# A nanobody against a Nonomuraea LiaF domain

The surface this nanobody covers is a set of phenylalanine-rich loops, bordered by strands bearing lysines, on a LiaF domain-containing protein from Nonomuraea. All structures and outcomes here are predicted by computer; none is measured.

Target: MSASRRPAAIERQVIHSKFSKVVRKGRWVASRHTALSAWFGALIIDLSDAVLPGREISIHADAMFSKVIVRVPENAQVVDEGSSLFGKRNVTAGSTGDGPLIRVLGTSRFSKVIVTRGKDDWNLH

Starting binder: EVQLVESGGGLVQPGGSLRLSCAASGRTDSIEFIGWFRQAPGQEREFVALIIWSNDITDYSDSAKGRFTISRDNAKNTVYLQMNSLKPEDTGVYFCAARLEDSDYRMYWGQGTQVTVSS

Structure prediction before any mutation:
């Protein structure tokens, strides 16, 4: 009975950045579906060393006057389905291996959304 | 850095109007936007309106649309918030805030001006 239940945080998670800088990096436990909400701030999500819950995860990033950075494993397969208004999306799509599938969705306004690969120490100043 | 000074707050009856002013000084040549935010006691600071410095494009919260108007003067260092049809829910401290183009998303805040809407 109890062994069949999955904690809500593993299945879905919401990460907010309001007027602040929020960083997730290292060996943190990522959710299957993550909603990023950045609002007049910066939100940095590093999945390169994260514990992933499966072979497919989704990142739904909504941003307003914000910077959102998602670093993915080098071998990740990235599908970008997001959009922007009055901003930029620099998303490294496609595949460099047969690693996890990472679907990036959501909308941004007056924001910069960056999805990049590797383990380079990329910090928001 | 940029310094921001708000004025124009006060006590007003429901349905009334107020005009807030925000005077900017310092590194005004690098401003990305100036906006208005407000905070009621026990609540988080919320976005009201902003104006983008380079092209005068404006954006409003849902609660402000149709009632509030943000503008700037010809000197381009003062931003106004015209607030019409005020409601008790608009009560709070109104902060002027700016972000500079070359900052790391840092916000510069004024000290705030109180707006109270009550009968």
């Amino acid at each position: 009975m109890s062994a069949s239940r999955r904690p809500a945080a593993i299945e879905r998670q919401v990460i907010h950045s309001k007027f602040s800088k929020v960083v997730r990096k290292g060996r943190w436990v990522a959710s299957r579906h993550t909603a990023l909400s950045a609002w007049f701030g910066a939100l940095i999500i590093d999945l390169s060393d994260a514990v992933l819950p499966g072979r497919e995860i989704s990142i739904h990033a909504d941003a307003m006057f914000s910077k959102v950075i998602v670093r993915v494993p080098e071998n990740a397969q990235v599908v970008d389905e997001g959009s922007s208004l009055f901003g930029k999306r620099n998303v490294t799509a496609g595949s460099t291996g047969d690693g996890p599938l990472i679907r990036v969705l959501g909308t941004s306004r007056f924001s910069k959304v960056i999805v990049t690969r590797g383990k380079d120490d990329w910090n928001l100043h | 850095e940029v310094q921001l000074v708000e004025s124009g707050g006060g006590l007003v009856q429901p349905g009334g109007s107020l005009r807030l002013s925000c005077a900017a000084s310092g590194r005004t040549d690098s401003i990305e936007f100036i906006g208005w935010f407000r905070q009621a006691p026990g609540q988080e600071r919320e976005f009201v309106a902003l104006i983008i410095w380079s092209n005068d494009i404006t954006d409003y919260s849902d609660s402000a649309k149709g009632r509030f108007t943000i503008s700037r003067d010809n000197a381009k260092n003062t931003v106004y918030l015209q607030m019409n049809s005020l409601k008790p829910e608009d009560t709070g401290v109104y902060f002027c805030a700016a972000r500079l183009e070359d900052s790391d998303y840092r916000m510069y805040w004024g000290q705030g001006t109180q707006v109270t809407v009550s009968s």

Numbering runs sequentially along each chain, not by an antibody scheme. At the outset, the binder's framework residues Phe37, Phe47 and Trp109 together cover target Phe19, Trp39, Phe40 and Met64, while its Glu44 forms a salt bridge with target Lys18. The binder's variable loops, CDR1 to CDR3, converge on target Phe65.

Every mutation is in the binder. Each mutant is made from and compared with the incumbent, the best design so far, and its mutations carry forward only if it scores higher.

## CDR2 and the target's phenylalanine patch

Problem: What does L50Y/R99T do to the starting design?

Solution: It scores far below the start, and no reliable complex is predicted. Leu50 in CDR2 originally rests on target Phe40 and Phe65, while Arg99 in CDR3 hydrogen-bonds to the Phe65 backbone. Tyrosine may crowd the first site, and threonine is probably too short to replace arginine.

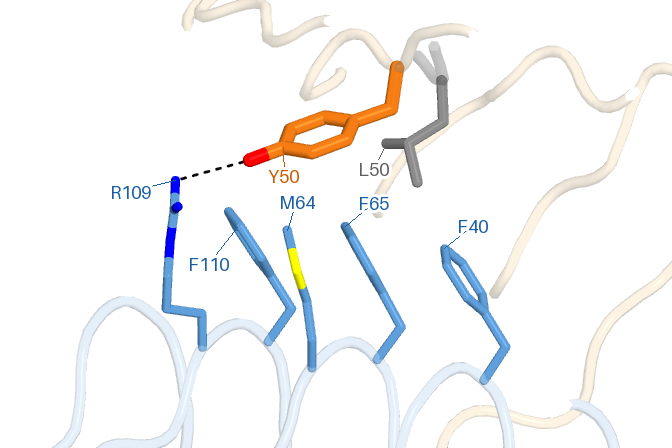
L50Y near target Phe40 and Phe65, with the old side chain gray, the new one orange and target residues blue. Each close-up shows one of several predicted models, with close polar atoms joined by dashes; only those that persist from model to model count as bonds in the text.

Problem: How does F33Y/L50I fare?

Solution: Predicted affinity is lower. Phe33 in CDR1 and Leu50 each touch target Phe40 and Phe65, but their replacements keep only Phe65. Even these modest changes, an added hydroxyl and a shifted branch, seem to spoil the fit. New contacts from binder Phe47 to target Phe65 and binder Ile57 to target Phe86 do not compensate.

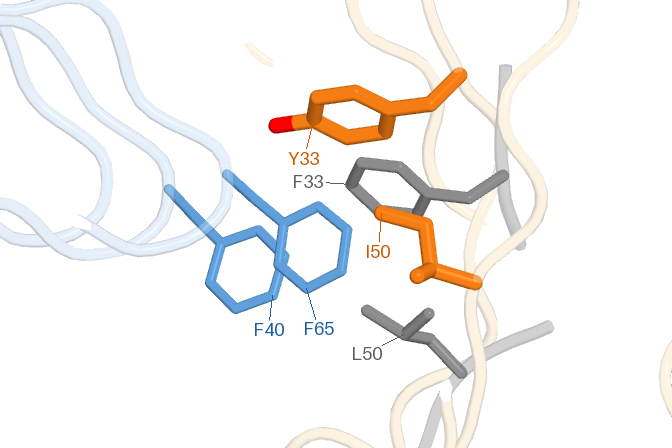
F33Y/L50I beside target Phe40 and Phe65.

Problem: What follows from D104L/Y105Q in CDR3?

Solution: The score is essentially unchanged. Asp104 only grazes target Lys21, whereas leucine lies against Lys21, Ala42 and Lys67. Glutamine trades Tyr105's contacts with target Ser66 and Lys67 for Ser20, keeping Gly41. Gains and losses may cancel.

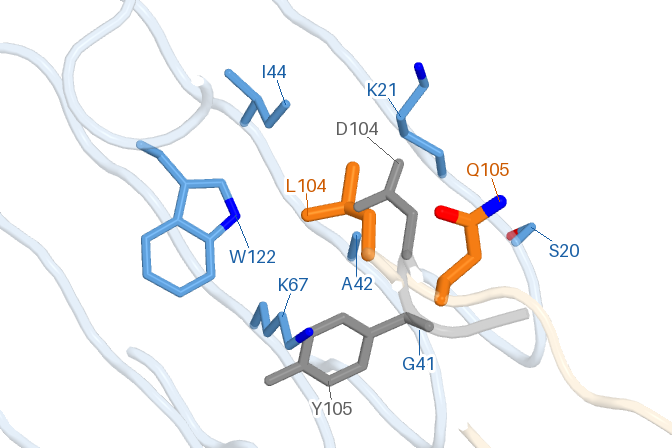
D104L/Y105Q among target Ser20, Lys21, Gly41, Ala42 and Lys67.

Problem: How does D59E/R106Y compare?

Solution: It is superior by the score and becomes the incumbent. Glu59 in CDR2 keeps aspartate's salt bridge to target Arg109, and its longer chain also meets Phe65 and Phe110. Position 106 in CDR3 makes no lasting contact before or after. Nearby, binder Asp104 pairs with target Lys67, and binder Tyr105 moves from Lys67 to target Ser20 and Lys21. Either mutation could be responsible.

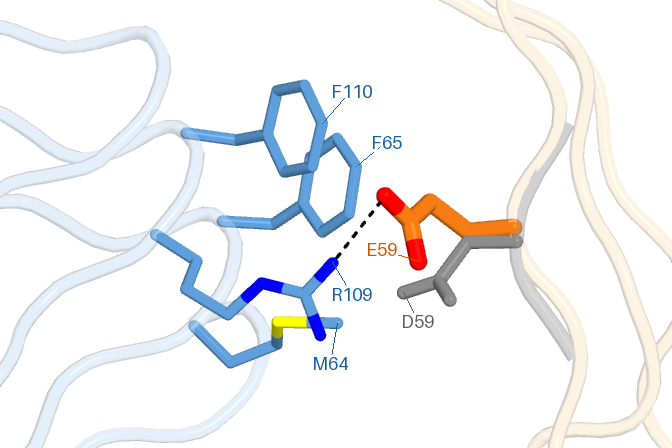
D59E near target Phe65, Arg109 and Phe110.

Problem: What is the effect of L50K/E59S/R99V?

Solution: Predicted affinity is far lower, with no dependable binding arrangement. Lysine would put a charge where Leu50 meets target Phe40 and Phe65. Serine cannot form Glu59's salt bridge, nor valine Arg99's side-chain hydrogen bond. Any of these could be the cause.

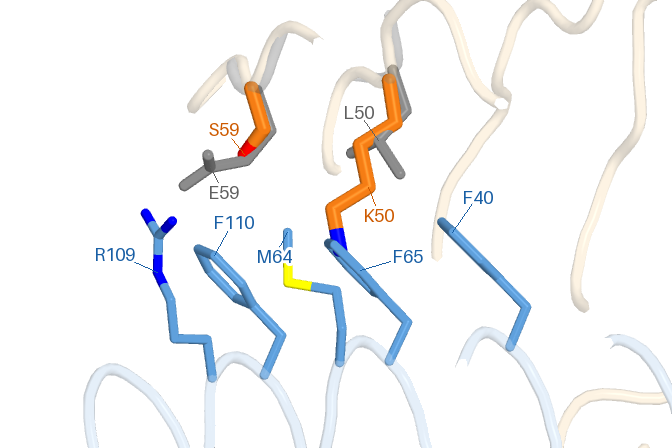
L50K/E59S, laid onto the incumbent's pose, near target Phe40, Phe65 and Arg109.

## CDR3 and the rim of the patch

Problem: Where does E59V/E101R/Y105W land?

Solution: It scores above the incumbent and replaces it. Val59 retains only target Phe110, so the Arg109 salt bridge appears dispensable. Trp105 keeps tyrosine's contacts with target Ser20, Lys21, Gly41 and Ala42, and its larger ring adds Phe19. Position 101 in CDR3 has no stable contact either way. Broader nonpolar coverage may help, though no mutation is tested alone.

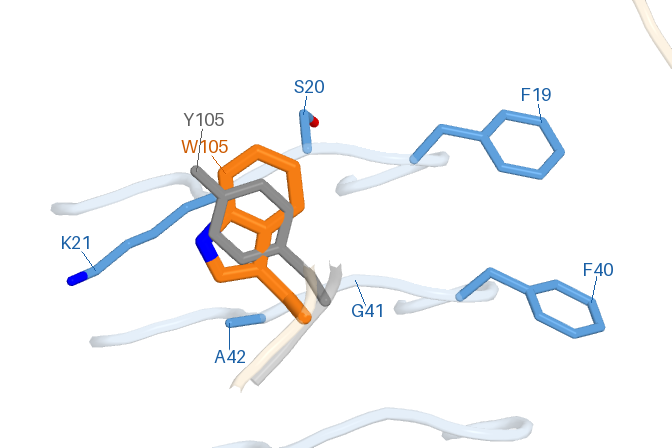
Y105W against target Phe19, Ser20, Lys21, Gly41 and Ala42.

Problem: What comes of V59I/W105I?

Solution: The two designs score about level. Ile59 adds target Phe65 to valine's Phe110 contact. Ile105 keeps target Ser20, Gly41 and Ala42 but gives up tryptophan's reach to Phe19 and Lys21. Extra packing at one site may offset the loss at the other.

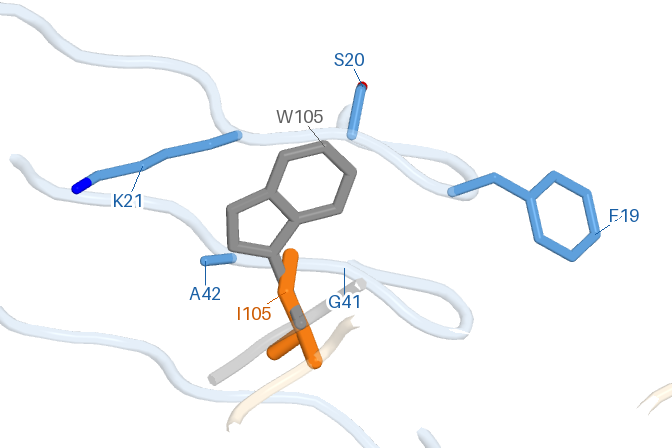
W105I near target Phe19, Ser20, Lys21, Gly41 and Ala42.

Problem: How does I52Y/V59L, both in CDR2, perform?

Solution: It is inferior by the score. Tyr52 touches target Phe110 just as isoleucine does, and Leu59 adds Phe65. Binder Trp105 loses target Phe19, while binder Arg45 picks it up. The contacts do not clearly explain the decline.

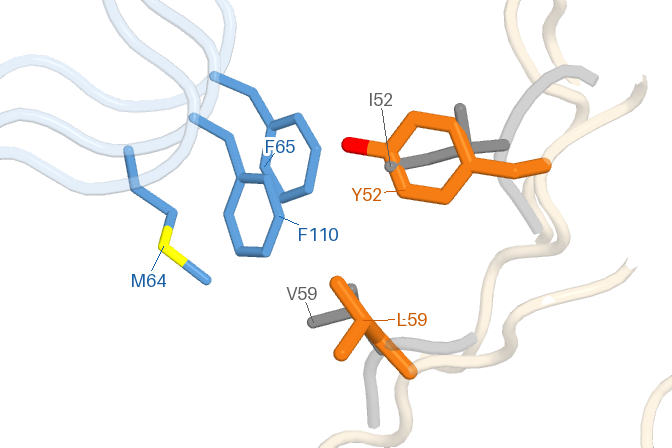
I52Y/V59L beside target Phe65 and Phe110.

Problem: What happens with I52W/W105Y?

Solution: Predicted affinity is lower. Trp52 reaches target Phe65 as well as Phe110, but binder Phe33 loses Phe65. Tyr105 keeps target Gly41, leaving the rest of tryptophan's site for Ser66 and Lys67. A bulky ring at 52 may disturb its neighbours, although the change at 105 could also contribute.

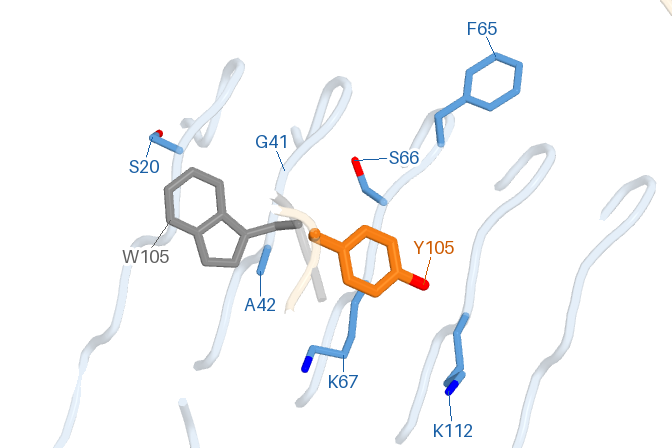
W105Y near target Gly41, Ser66 and Lys67.

Problem: What does R99W/W105D do?

Solution: The mutant scores far below the incumbent. The binder shifts on the target, and Trp99 lies against target Ser66 and Lys67 without arginine's bond to the Phe65 backbone. Asp105 holds none of tryptophan's contacts, and binder Asp104 loses its Lys67 salt bridge. New hydrogen bonds from binder Ser103 and Tyr106 apparently cannot make up for this.

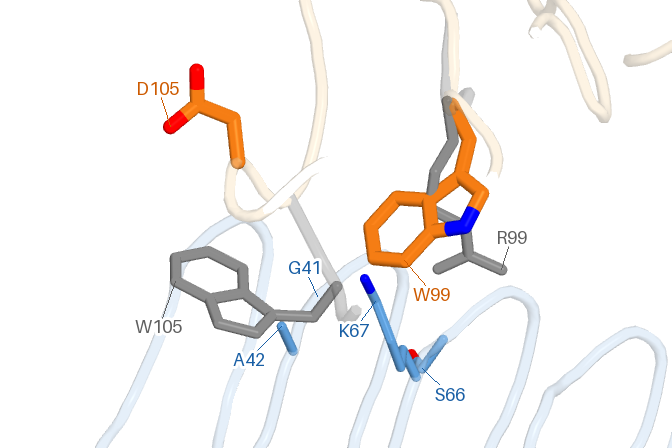
R99W/W105D near target Gly41, Ala42, Ser66 and Lys67, with the old binder laid onto the new pose.

## CDR1, CDR3 and the surface beneath them

Problem: How does E32K/W105Y fare?

Solution: Predicted affinity is higher, making this the new incumbent. Tyr105 gives up target Phe19, keeps Ser20, Lys21, Gly41 and Ala42, and gains Leu124 and His125 at the end of the target chain. Binder Asp104 also meets Leu124, and both 104 and 105 form backbone-to-backbone hydrogen bonds with His125. Securing this tail plausibly explains the gain. Tyrosine made no such contacts alongside I52W, however, so it is no guarantee. Position 32 in CDR1 has no persistent contact before or after, but its charge reversal could act indirectly.

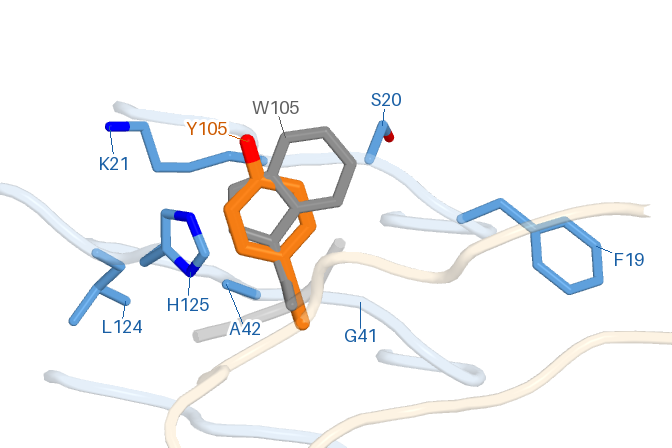
W105Y among target Ser20, Lys21, Gly41, Ala42, Leu124 and His125.

Problem: What is the result of L50H/Y105I/Y106I?

Solution: It is far inferior by the score, and the prediction finds no trustworthy complex. Histidine brings a polar ring to Leu50's site on target Phe40 and Phe65. The isoleucines replace Tyr105, with its broad contacts, and Tyr106, which only brushes target His125. Since Ile105 was tolerated earlier, position 50 is the likelier cause, though the background has changed.

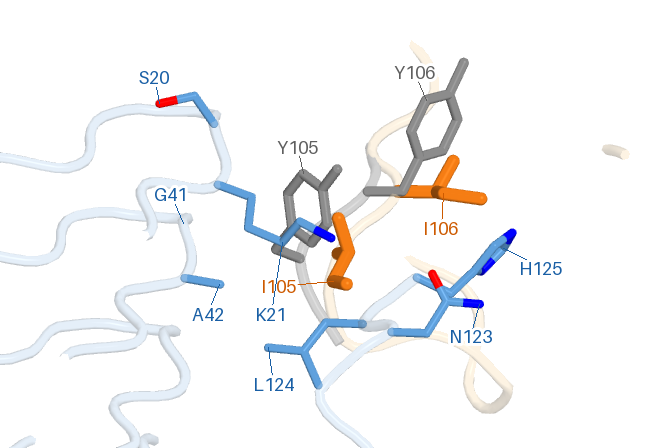
Y105I/Y106I, laid onto the incumbent's pose, near target Lys21, Leu124 and His125.

Problem: How does V59P/S103G/Y105T compare?

Solution: It scores below the incumbent. Pro59 keeps target Phe65 and Phe110, both of which valine now touches. Gly103 loses serine's faint contact with target His125, Thr105 retains only Gly41, and binder Asp104 loses Leu124 and its backbone-to-backbone bond with His125. A smaller side chain and a more flexible CDR3 may both loosen the hold on the tail.

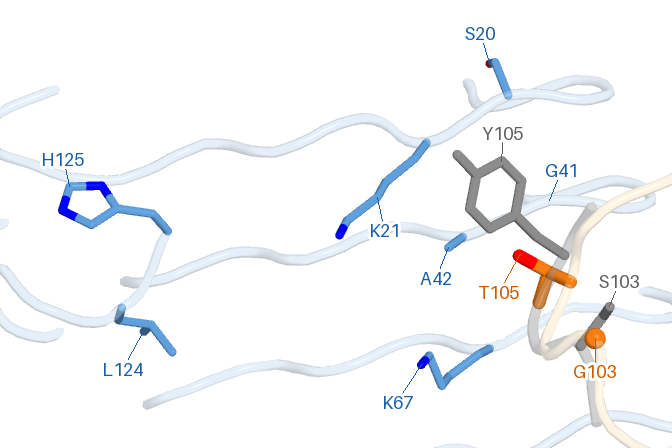
S103G/Y105T near target Gly41, Leu124 and His125.

Problem: What follows from F33L/S103F/Y105D?

Solution: Predicted affinity falls far lower. Leu33 keeps target Phe65 but loses Phe40, and Phe103 finds no steady partner where serine grazed His125. Asp105 merely skims target Lys21, Ala42 and Lys67, while binder Asp104 loses Leu124 and its backbone-to-backbone bond with His125. Despite the nearby lysines, a small acid seems a poor substitute for the ring.

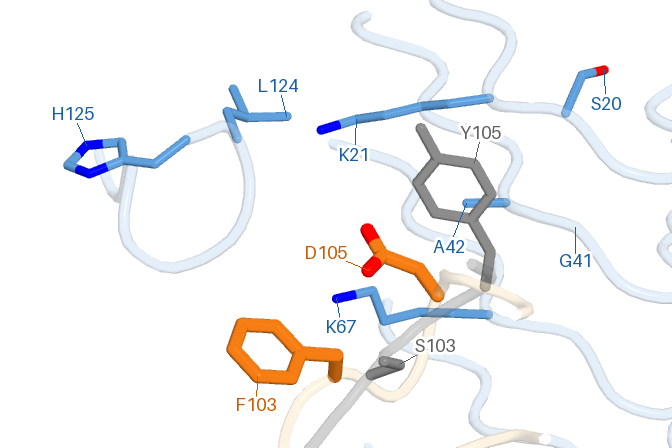
S103F/Y105D near target Lys21, Ala42, Lys67 and His125.

Problem: What does F33W/Y105F/Y106K do?

Solution: This mutant is inferior by the score. Trp33 preserves both target Phe40 and Phe65. Phe105 keeps target Lys21, Gly41 and Ala42 but loses Ser20 and the tail, and neither Lys106 nor binder Asp104 holds His125. The tyrosine hydroxyl at 105 may help position CDR3, but the accompanying mutations leave that uncertain.

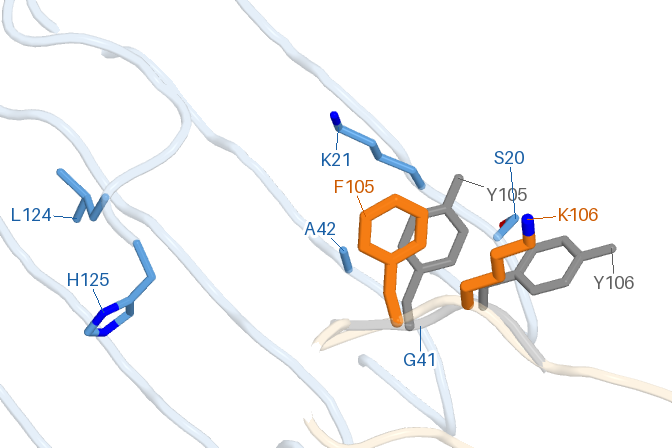
Y105F/Y106K near target Lys21, Gly41, Ala42 and His125.

Problem: Where does Y105S/M107L land?

Solution: It scores lower. Leu107 in CDR3 settles against target Phe19 and Phe40, where methionine only grazed Phe40. Ser105, however, keeps just Gly41 and Ala42. Binder Asp104 gains a salt bridge to target Lys112 but loses Leu124 and a hydrogen bond to His125. Losing the ring's coverage probably outweighs the gains.

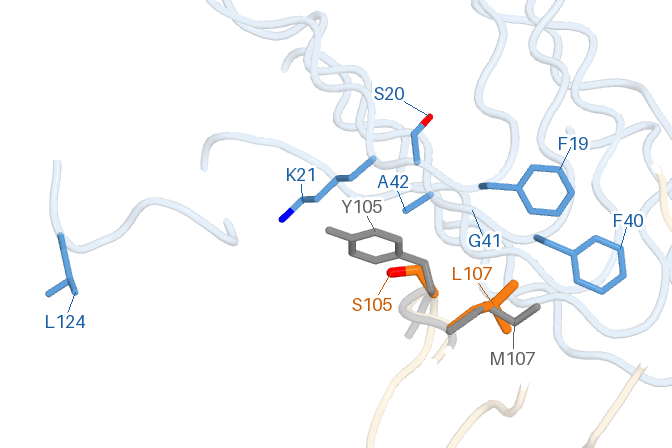
Y105S/M107L near target Phe19, Phe40, Gly41 and Ala42.

Problem: How does D104F/Y105K perform?

Solution: Predicted affinity is far lower. Phe104 lies against target Phe65, Ser66, Lys67 and Lys112, giving up aspartate's Lys67 salt bridge and its hold on the tail. Lys105 loses tyrosine's contacts and sits close to target Lys21, where the like charges probably repel.

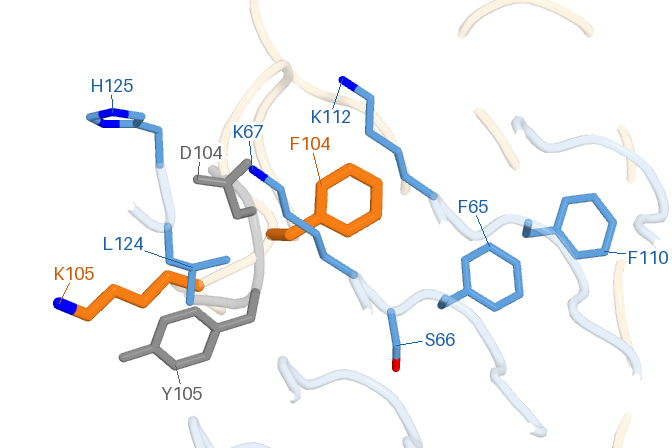
D104F/Y105K near target Phe65, Lys67, Lys112 and His125.

## The whole interface

The best design is the one produced by E32K/W105Y. It differs from the start by E32K/D59V/E101R/R106Y, with position 105 back at tyrosine. It scores far above the start, and its interface is confidently predicted.

Final binder: EVQLVESGGGLVQPGGSLRLSCAASGRTDSIKFIGWFRQAPGQEREFVALIIWSNDITVYSDSAKGRFTISRDNAKNTVYLQMNSLKPEDTGVYFCAARLRDSDYYMYWGQGTQVTVSS

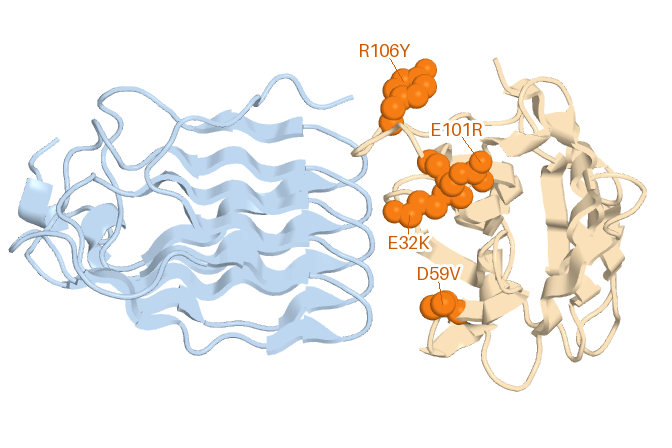
The final complex, target pale blue and binder pale orange, with side chains that differ from the start as orange spheres.

The predictions favor a close nonpolar fit around target Phe19, Phe40, Phe65 and Phe110. Binder Phe33 and Leu50 span Phe40 and Phe65, Ile52 and a compact hydrophobic residue such as Val59 cover Phe110, and the framework aromatics Phe37, Phe47 and Trp109 together cover Phe19 and Phe40.

At the rim, they favor binder Glu44 opposite target Lys18, binder Arg99 bonding to the Phe65 backbone, and binder Asp104 opposite target Lys67. Binder Tyr105 does best when it covers target Ser20, Lys21, Gly41 and Ala42 and joins Asp104 in holding Leu124 and His125. That tail might behave differently if this sequence is only one domain of a longer protein.

The predictions argue against polar or bulky residues at binder position 50, aromatic rings at 52, replacing Arg99, and charged or very small side chains at 105. Because mutations always come in groups, each of these preferences remains an inference.